# Side-chain changes in a minibinder against a Chromatiaceae nucleotidyl transferase domain protein

The starting design is a 65-residue, three-helix minibinder that rests its first two helices against a polymerase nucleotidyl transferase domain-containing protein from Chromatiaceae. All structures and binding outcomes here are computed, not measured.

Target sequence: MKTNNPHIPDTQASITEPKACPGADPVIVDCATQLKQALGERLRELWLYGSRACGNARPDSDDDLLVLLDRDVTELRERILDVQVDMLDRHDALVTTLLHTQDDWRQQQGDPLAINIAREAVRL

Starting binder sequence: SREEARELAREAYRVTMEALHLGIPAEEVGRGLREVRRKAREEGVPPREVAERLLEHYRRKAAAQ

Predicted structure:
Amino acid sequence: MKTNNPHIPDTQASITEPKACPGADPVIVDCATQLKQALGERLRELWLYGSRACGNARPDSDDDLLVLLDRDVTELRERILDVQVDMLDRHDALVTTLLHTQDDWRQQQGDPLAINIAREAVRL
Amino acid sequence: SREEARELAREAYRVTMEALHLGIPAEEVGRGLREVRRKAREEGVPPREVAERLLEHYRRKAAAQ
Repeated sequence: MKTNNPHIPDTQASITEPKACPGADPVIVDCATQLKQALGERLRELWLYGSRACGNARPDSDDDLLVLLDRDVTELRERILDVQVDMLDRHDALVTTLLHTQDDWRQQQGDPLAINIAREAVRL
Repeated sequence: SREEARELAREAYRVTMEALHLGIPAEEVGRGLREVRRKAREEGVPPREVAERLLEHYRRKAAAQ
């Protein structure tokens, strides 16, 4: 059995809590909970992507969500908007959304954006 | 105010959809929207104005490719 020269930095600051999964950020948890409640069964998939999905530890609220609905109708868009406003009011966070139906998203799987999201996204 | 927050969120949605269609990377869009939020909420710039300036920047960038 060969072991390469592993080096493990163990001088990390111990005052920091162990980082949870990217989807455990309190703002993300709150937003996902509110979206699931507001959209119900119309919300088919919800994904976190972008720098937060990669474990970026920046303190700013910079949340990139992919929202996959069964249908894209004005009523659901308004409910999503209300949740976004609540995130601004509660957390001073401007949550960004990329909104598609599952069918439209499936048809876009060859696009570079869709490929990058699929590679890094965390399901919420 | 609540109406200002709704306008900001609505402009953020519009910026996101157009920028991604232009091929701007999602990480770059996120950075731009942090600045839109800061200018609208901290400096009092109207959300439509900051959003349009950001979109013009993205359009120029996409056209230069």

On binder helix 1, R2 and R6 form salt bridges with an acidic target helix, while Y13, M17 and L20 cover the target strand bearing L98 and L99. On binder helix 2, R34 pairs with target D62 and R41 with target D92. Each step modifies the template, the best design so far.

## 1. H to S at position 21, V to E at position 50

We'd expect this variant to bind more strongly than the starting design. Neither position, on helices 1 and 3 respectively, holds a lasting target contact before or after, and some packing against target L94 and T96 is lost, so the contacts do not explain the gain. Both changes enter the template.

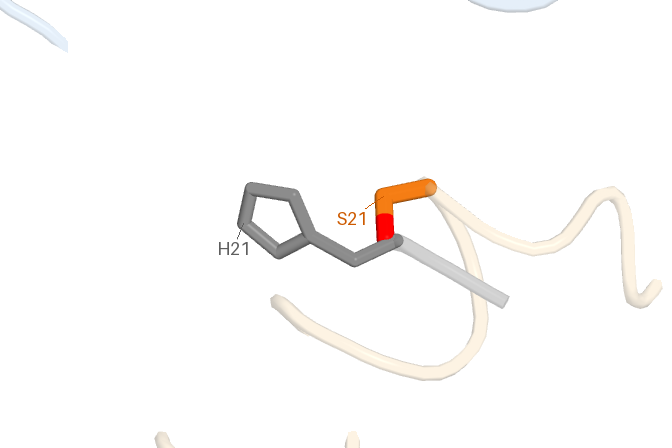
H to S at position 21, with no target residue near enough to draw; close-ups show old side chains in gray, new ones in orange and target residues in blue. In every panel, a dashed line is a polar contact in that particular model; the description keeps to bonds found in a majority of the models.

## 2. R to K at position 6

In our computational screen, this change is predicted to weaken binding. Binder R6 forms salt bridges with target E78 and D82 and lies against L81 and V85; lysine keeps only the V85 contact. Arginine's longer reach and broader charged group probably matter, and R6 stays.

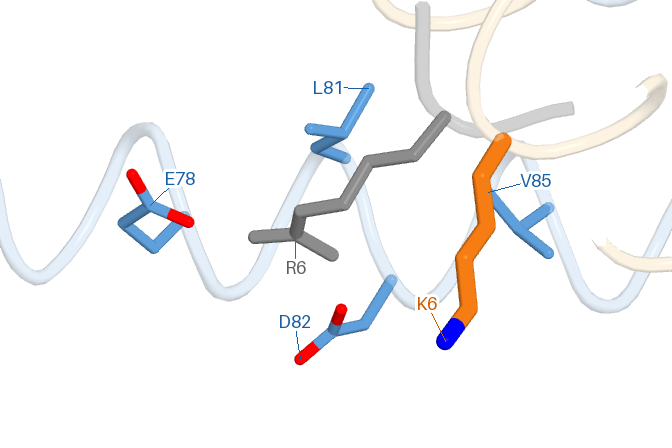
R to K at position 6, with target E78, L81, D82 and V85.

## 3. Y to L at position 13, T to H at position 16

These changes yield a binder predicted to grip less firmly than the template. Beforehand, binder Y13 rests on target R77 and L99, and binder T16 grazes target Y49, T96 and T97. The variant cannot be placed reliably, so its contacts offer no explanation. The pair is dropped.

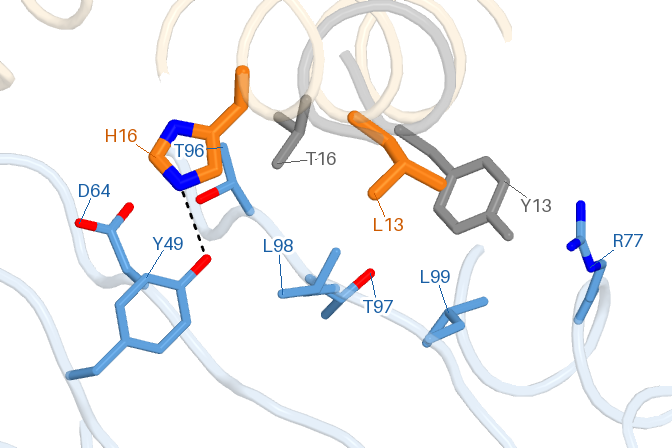
Y to L at position 13 and T to H at position 16, with target Y49, R77, T96, T97 and L99.

## 4. Y to L at position 13

Alone, this change appears beneficial to predicted binding. Leucine touches target R77 and L99 just as tyrosine does, so the aromatic ring seems dispensable, although the source of the gain is unclear. The comparison implicates binder H16 in the previous loss. L13 joins the template.

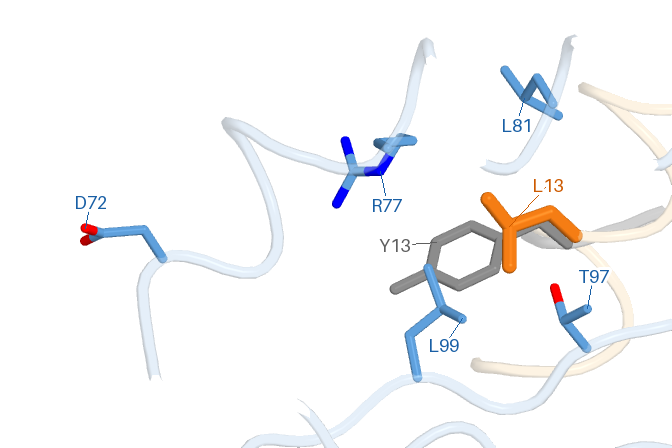
Y to L at position 13, with target R77, L81, T97 and L99.

## 5. V to E at position 45, A to I at position 51

For this variant, we'd expect far stronger binding than the template's. Neither position 45, in a loop, nor position 51, on helix 3, engages the target before or after, yet the binder shifts. Binder R6 takes over from R2 in pairing with target D86 and D89, and binder R10 gains a hydrogen bond to the target E78 backbone. The effect is presumably indirect and cannot be assigned to either change. Both are carried forward.

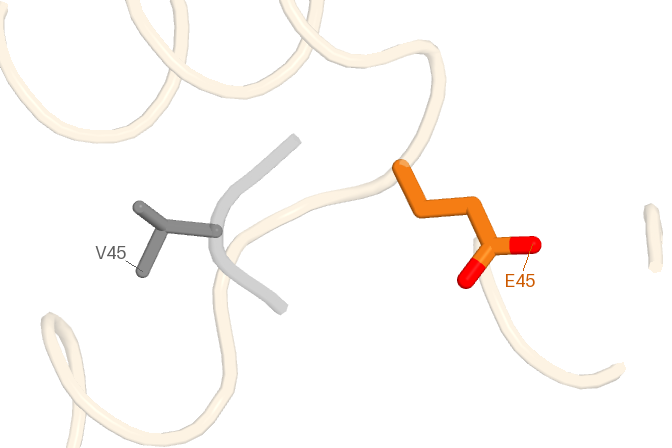
V to E at position 45, with the old binder overlaid on the new pose and no target residue within drawing range.

## 6. R to Q at position 10

This change is predicted to weaken binding greatly. Binder R10, on helix 1, pairs with target E78 and D82, bonds to the E78 backbone and leans on V85. Glutamine only touches target L81, and in the shifted pose binder R6 leaves target D86 and D89. R10 seems to anchor the arrangement and is retained.

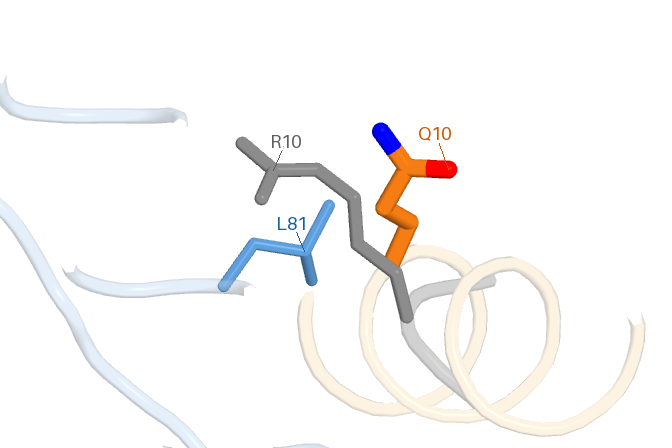
R to Q at position 10, with target L81 and the old binder overlaid on the new pose.

## 7. T to H at position 16, G to V at position 30

The resulting binder is modelled to grip much less firmly than the template. Binder H16 trades threonine's light touch on target T96 for a hydrogen bond to the T97 backbone, while binder V30 loses glycine's marginal contact with target D62. Helix 2 also loses packing against target Y49 and D60. Added bulk may hinder close approach, and neither change is kept.

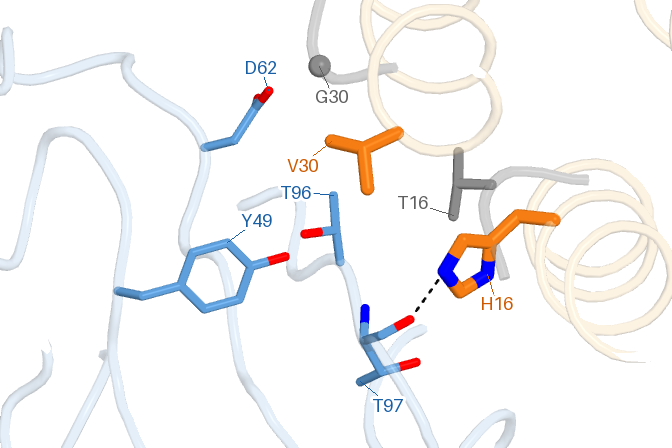
T to H at position 16 and G to V at position 30, with target Y49, D62, T96 and T97.

## 8. A to G at position 26, R to E at position 37

These helix 2 changes appear detrimental to predicted binding. Glycine gives up alanine's packing against target Y49 and only skims D62. Binder R37 pairs with target D92, bonds to its backbone and rests on L94, whereas glutamate puts a negative charge beside D92. Lost packing and repulsion may both contribute. The template stands.

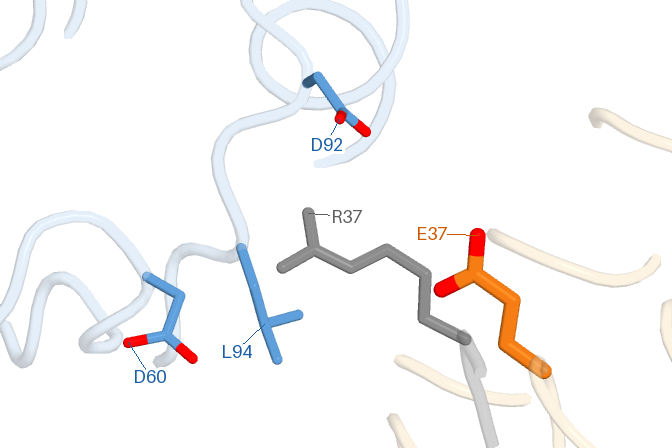
R to E at position 37, with target D60, D92 and L94.

## 9. L to I at position 20

Here we'd expect weaker binding than the template's. Isoleucine keeps this helix 1 position on target L98 and adds T96, but binder A26 leaves target Y49, and binder R37 loses its hold on target L94 and the D92 backbone. Branching nearer the backbone may disturb how helix 2 sits. L20 stays.

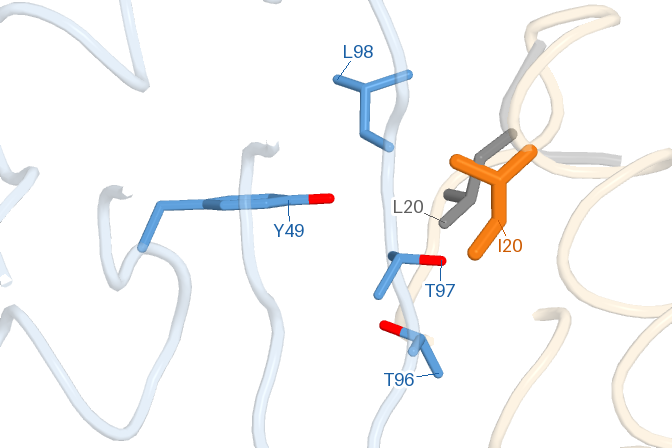
L to I at position 20, with target Y49, T96, T97 and L98.

## 10. R to N at position 10, R to L at position 37

Our screen predicts that this pair weakens binding sharply. No dependable bound arrangement emerges. Neutral side chains cannot replace the salt bridges from binder R10 to target E78 and D82, or from binder R37 to target D92, which plausibly explains the loss. Both arginines remain.

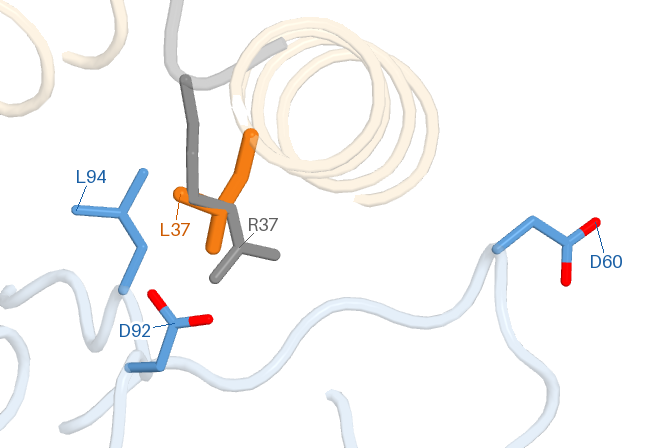
R to L at position 37, with target D60, D92 and L94.

## 11. R to L at position 6, T to R at position 16

These changes give a binder expected to hold the target far less firmly. Binder L6 still meets target V85 but lacks arginine's salt bridges to D86 and D89. Binder R16 settles on target T96, which threonine only brushes, and binder L20 loses target L98. A new pairing of binder R2 with target D89 apparently cannot compensate, and the variant is dropped.

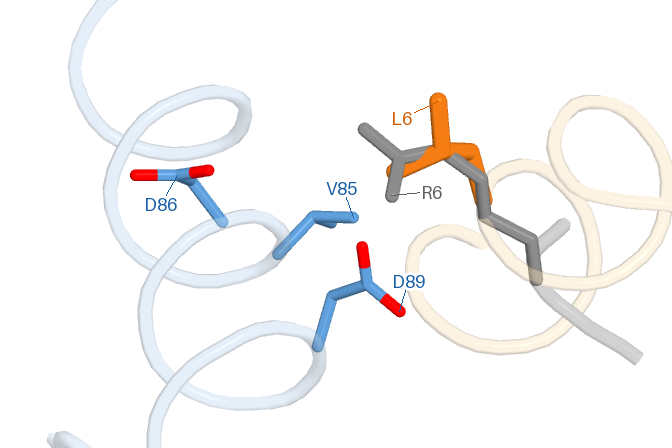
R to L at position 6, with target V85, D86 and D89.

## 12. R to S at position 6, L to R at position 13

This pair appears highly detrimental to computed binding. The variant has no reliable placement, so any explanation is tentative. Serine cannot form arginine's salt bridges to target D86 and D89, and binder R13 brings charge where leucine lies against target Q84 and V85. The template is unchanged.

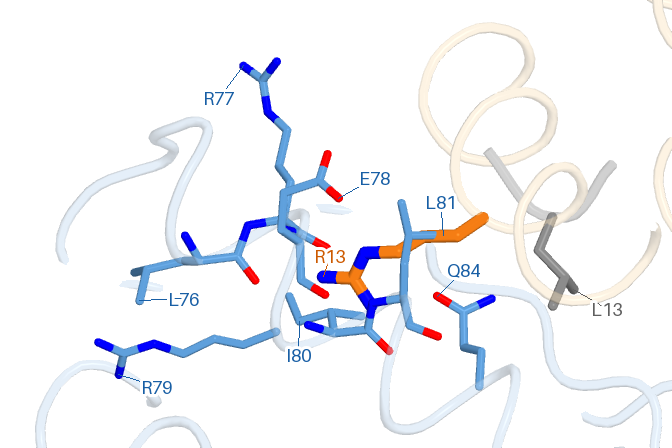
L to R at position 13, with the variant overlaid on the earlier pose near target R77, I80, L81 and Q84.

## 13. R to K at position 10

We'd expect this variant to bind far more weakly than the template. Like glutamine, lysine touches target L81 and forfeits arginine's links to E78 and D82. The binder moves, and its R6 exchanges target D86 and D89 for E78. Charge alone seems insufficient without arginine's hydrogen-bonding geometry, and R10 stays.

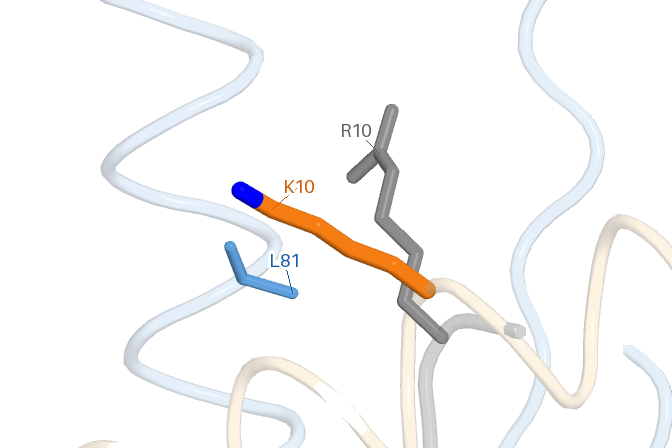
R to K at position 10, with target L81 and the old binder overlaid on the new pose.

## 14. L to R at position 13, R to Q at position 37

Together these changes are predicted to weaken binding greatly. Binder position 13 moves from target Q84 and V85 to L99. Binder Q37 keeps the hydrogen bond to the target D92 backbone but loses the salt bridge and the L94 contact. The pose shifts, separating binder R6 from target D86 and D89. Either change could be responsible, and neither is kept.

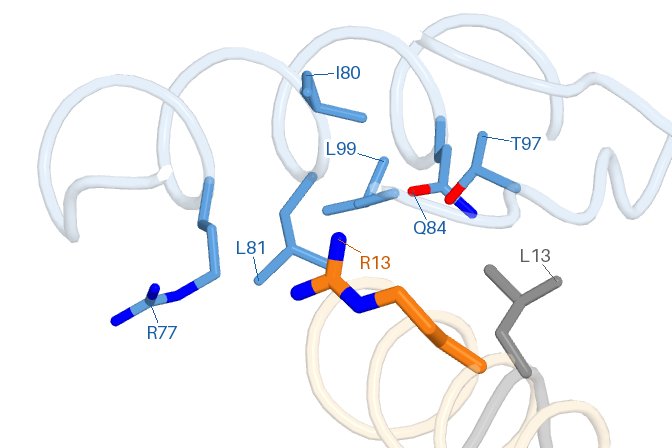
L to R at position 13, with target R77, L81, Q84 and L99 and the old binder overlaid on the new pose.

## 15. R to W at position 6, L to Q at position 13

This pair yields a much looser predicted grip than the template's. Binder W6 lies across target E78, L81 and V85 and hydrogen-bonds to D82, while binder Q13 leaves target Q84 and V85 to bond with T97. These contacts apparently cannot offset the salt bridges lost at binder positions 6 and 10 in the shifted pose. The template stands.

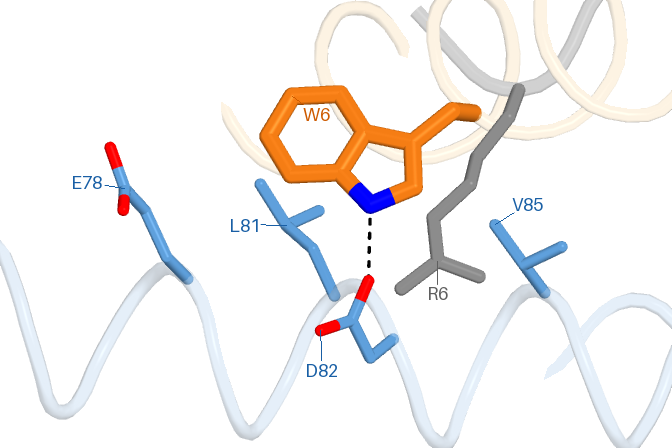
R to W at position 6, with target E78, L81, D82 and V85 and the old binder overlaid on the new pose.

## 16. L to E at position 33

This helix 2 change appears strongly detrimental to predicted binding. Leucine's nonpolar contact with target L94 gives way to a salt bridge with R77. The binder repositions, and its M17 loses target R77 and I80, suggesting that the new pairing costs more in packing than it returns. L33 stays.

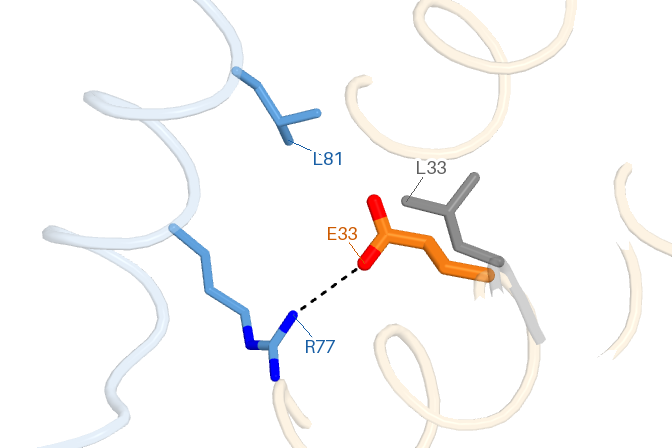
L to E at position 33, with target R77 and L81 and the old binder overlaid on the new pose.

## What the predictions favor

The best design is the template from step 5, carrying L13, S21, E45, E50 and I51. It has a confidently modelled interface and is predicted to bind far better than the start.

Final binder sequence: SREEARELAREALRVTMEALSLGIPAEEVGRGLREVRRKAREEGEPPREEIERLLEHYRRKAAAQ

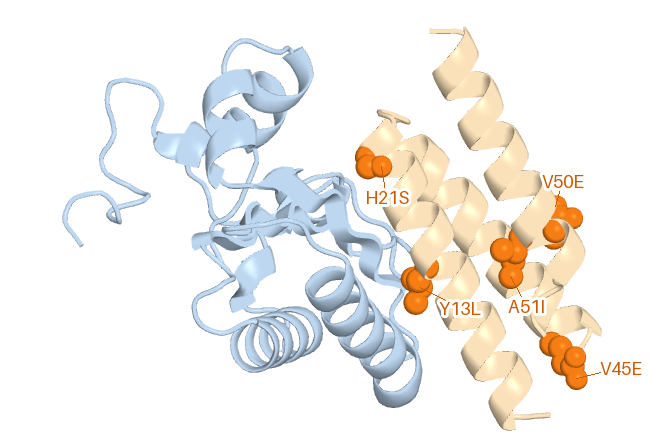
The final complex, with the target pale blue, the binder pale orange and side chains that differ from the start as orange spheres.

The predictions favor arginines facing the target's acidic residues: binder R6 at target D86 and D89, binder R10 at target E78 and D82, and binder R37 at target D92. The evidence is most direct for R10, whereas R37 is changed only in pairs. Binder R14, R34 and R41 add salt bridges whose importance is untested.

They also favor nonpolar side chains alongside these charges: binder L13 on target Q84 and V85, L20 on target L98, L33 on target L94 and, less certainly, A26 on target Y49 and the untested M17 near target I80 and L81. Positions outside the interface matter too, since the largest predicted gain comes from changing 45 and 51 together.

The predictions argue against lysine in place of arginine at binder positions 6 and 10, isoleucine at 20, negative charge at 33 and, more tentatively, bulk at 16, arginine at 13 or loss of arginine at 37.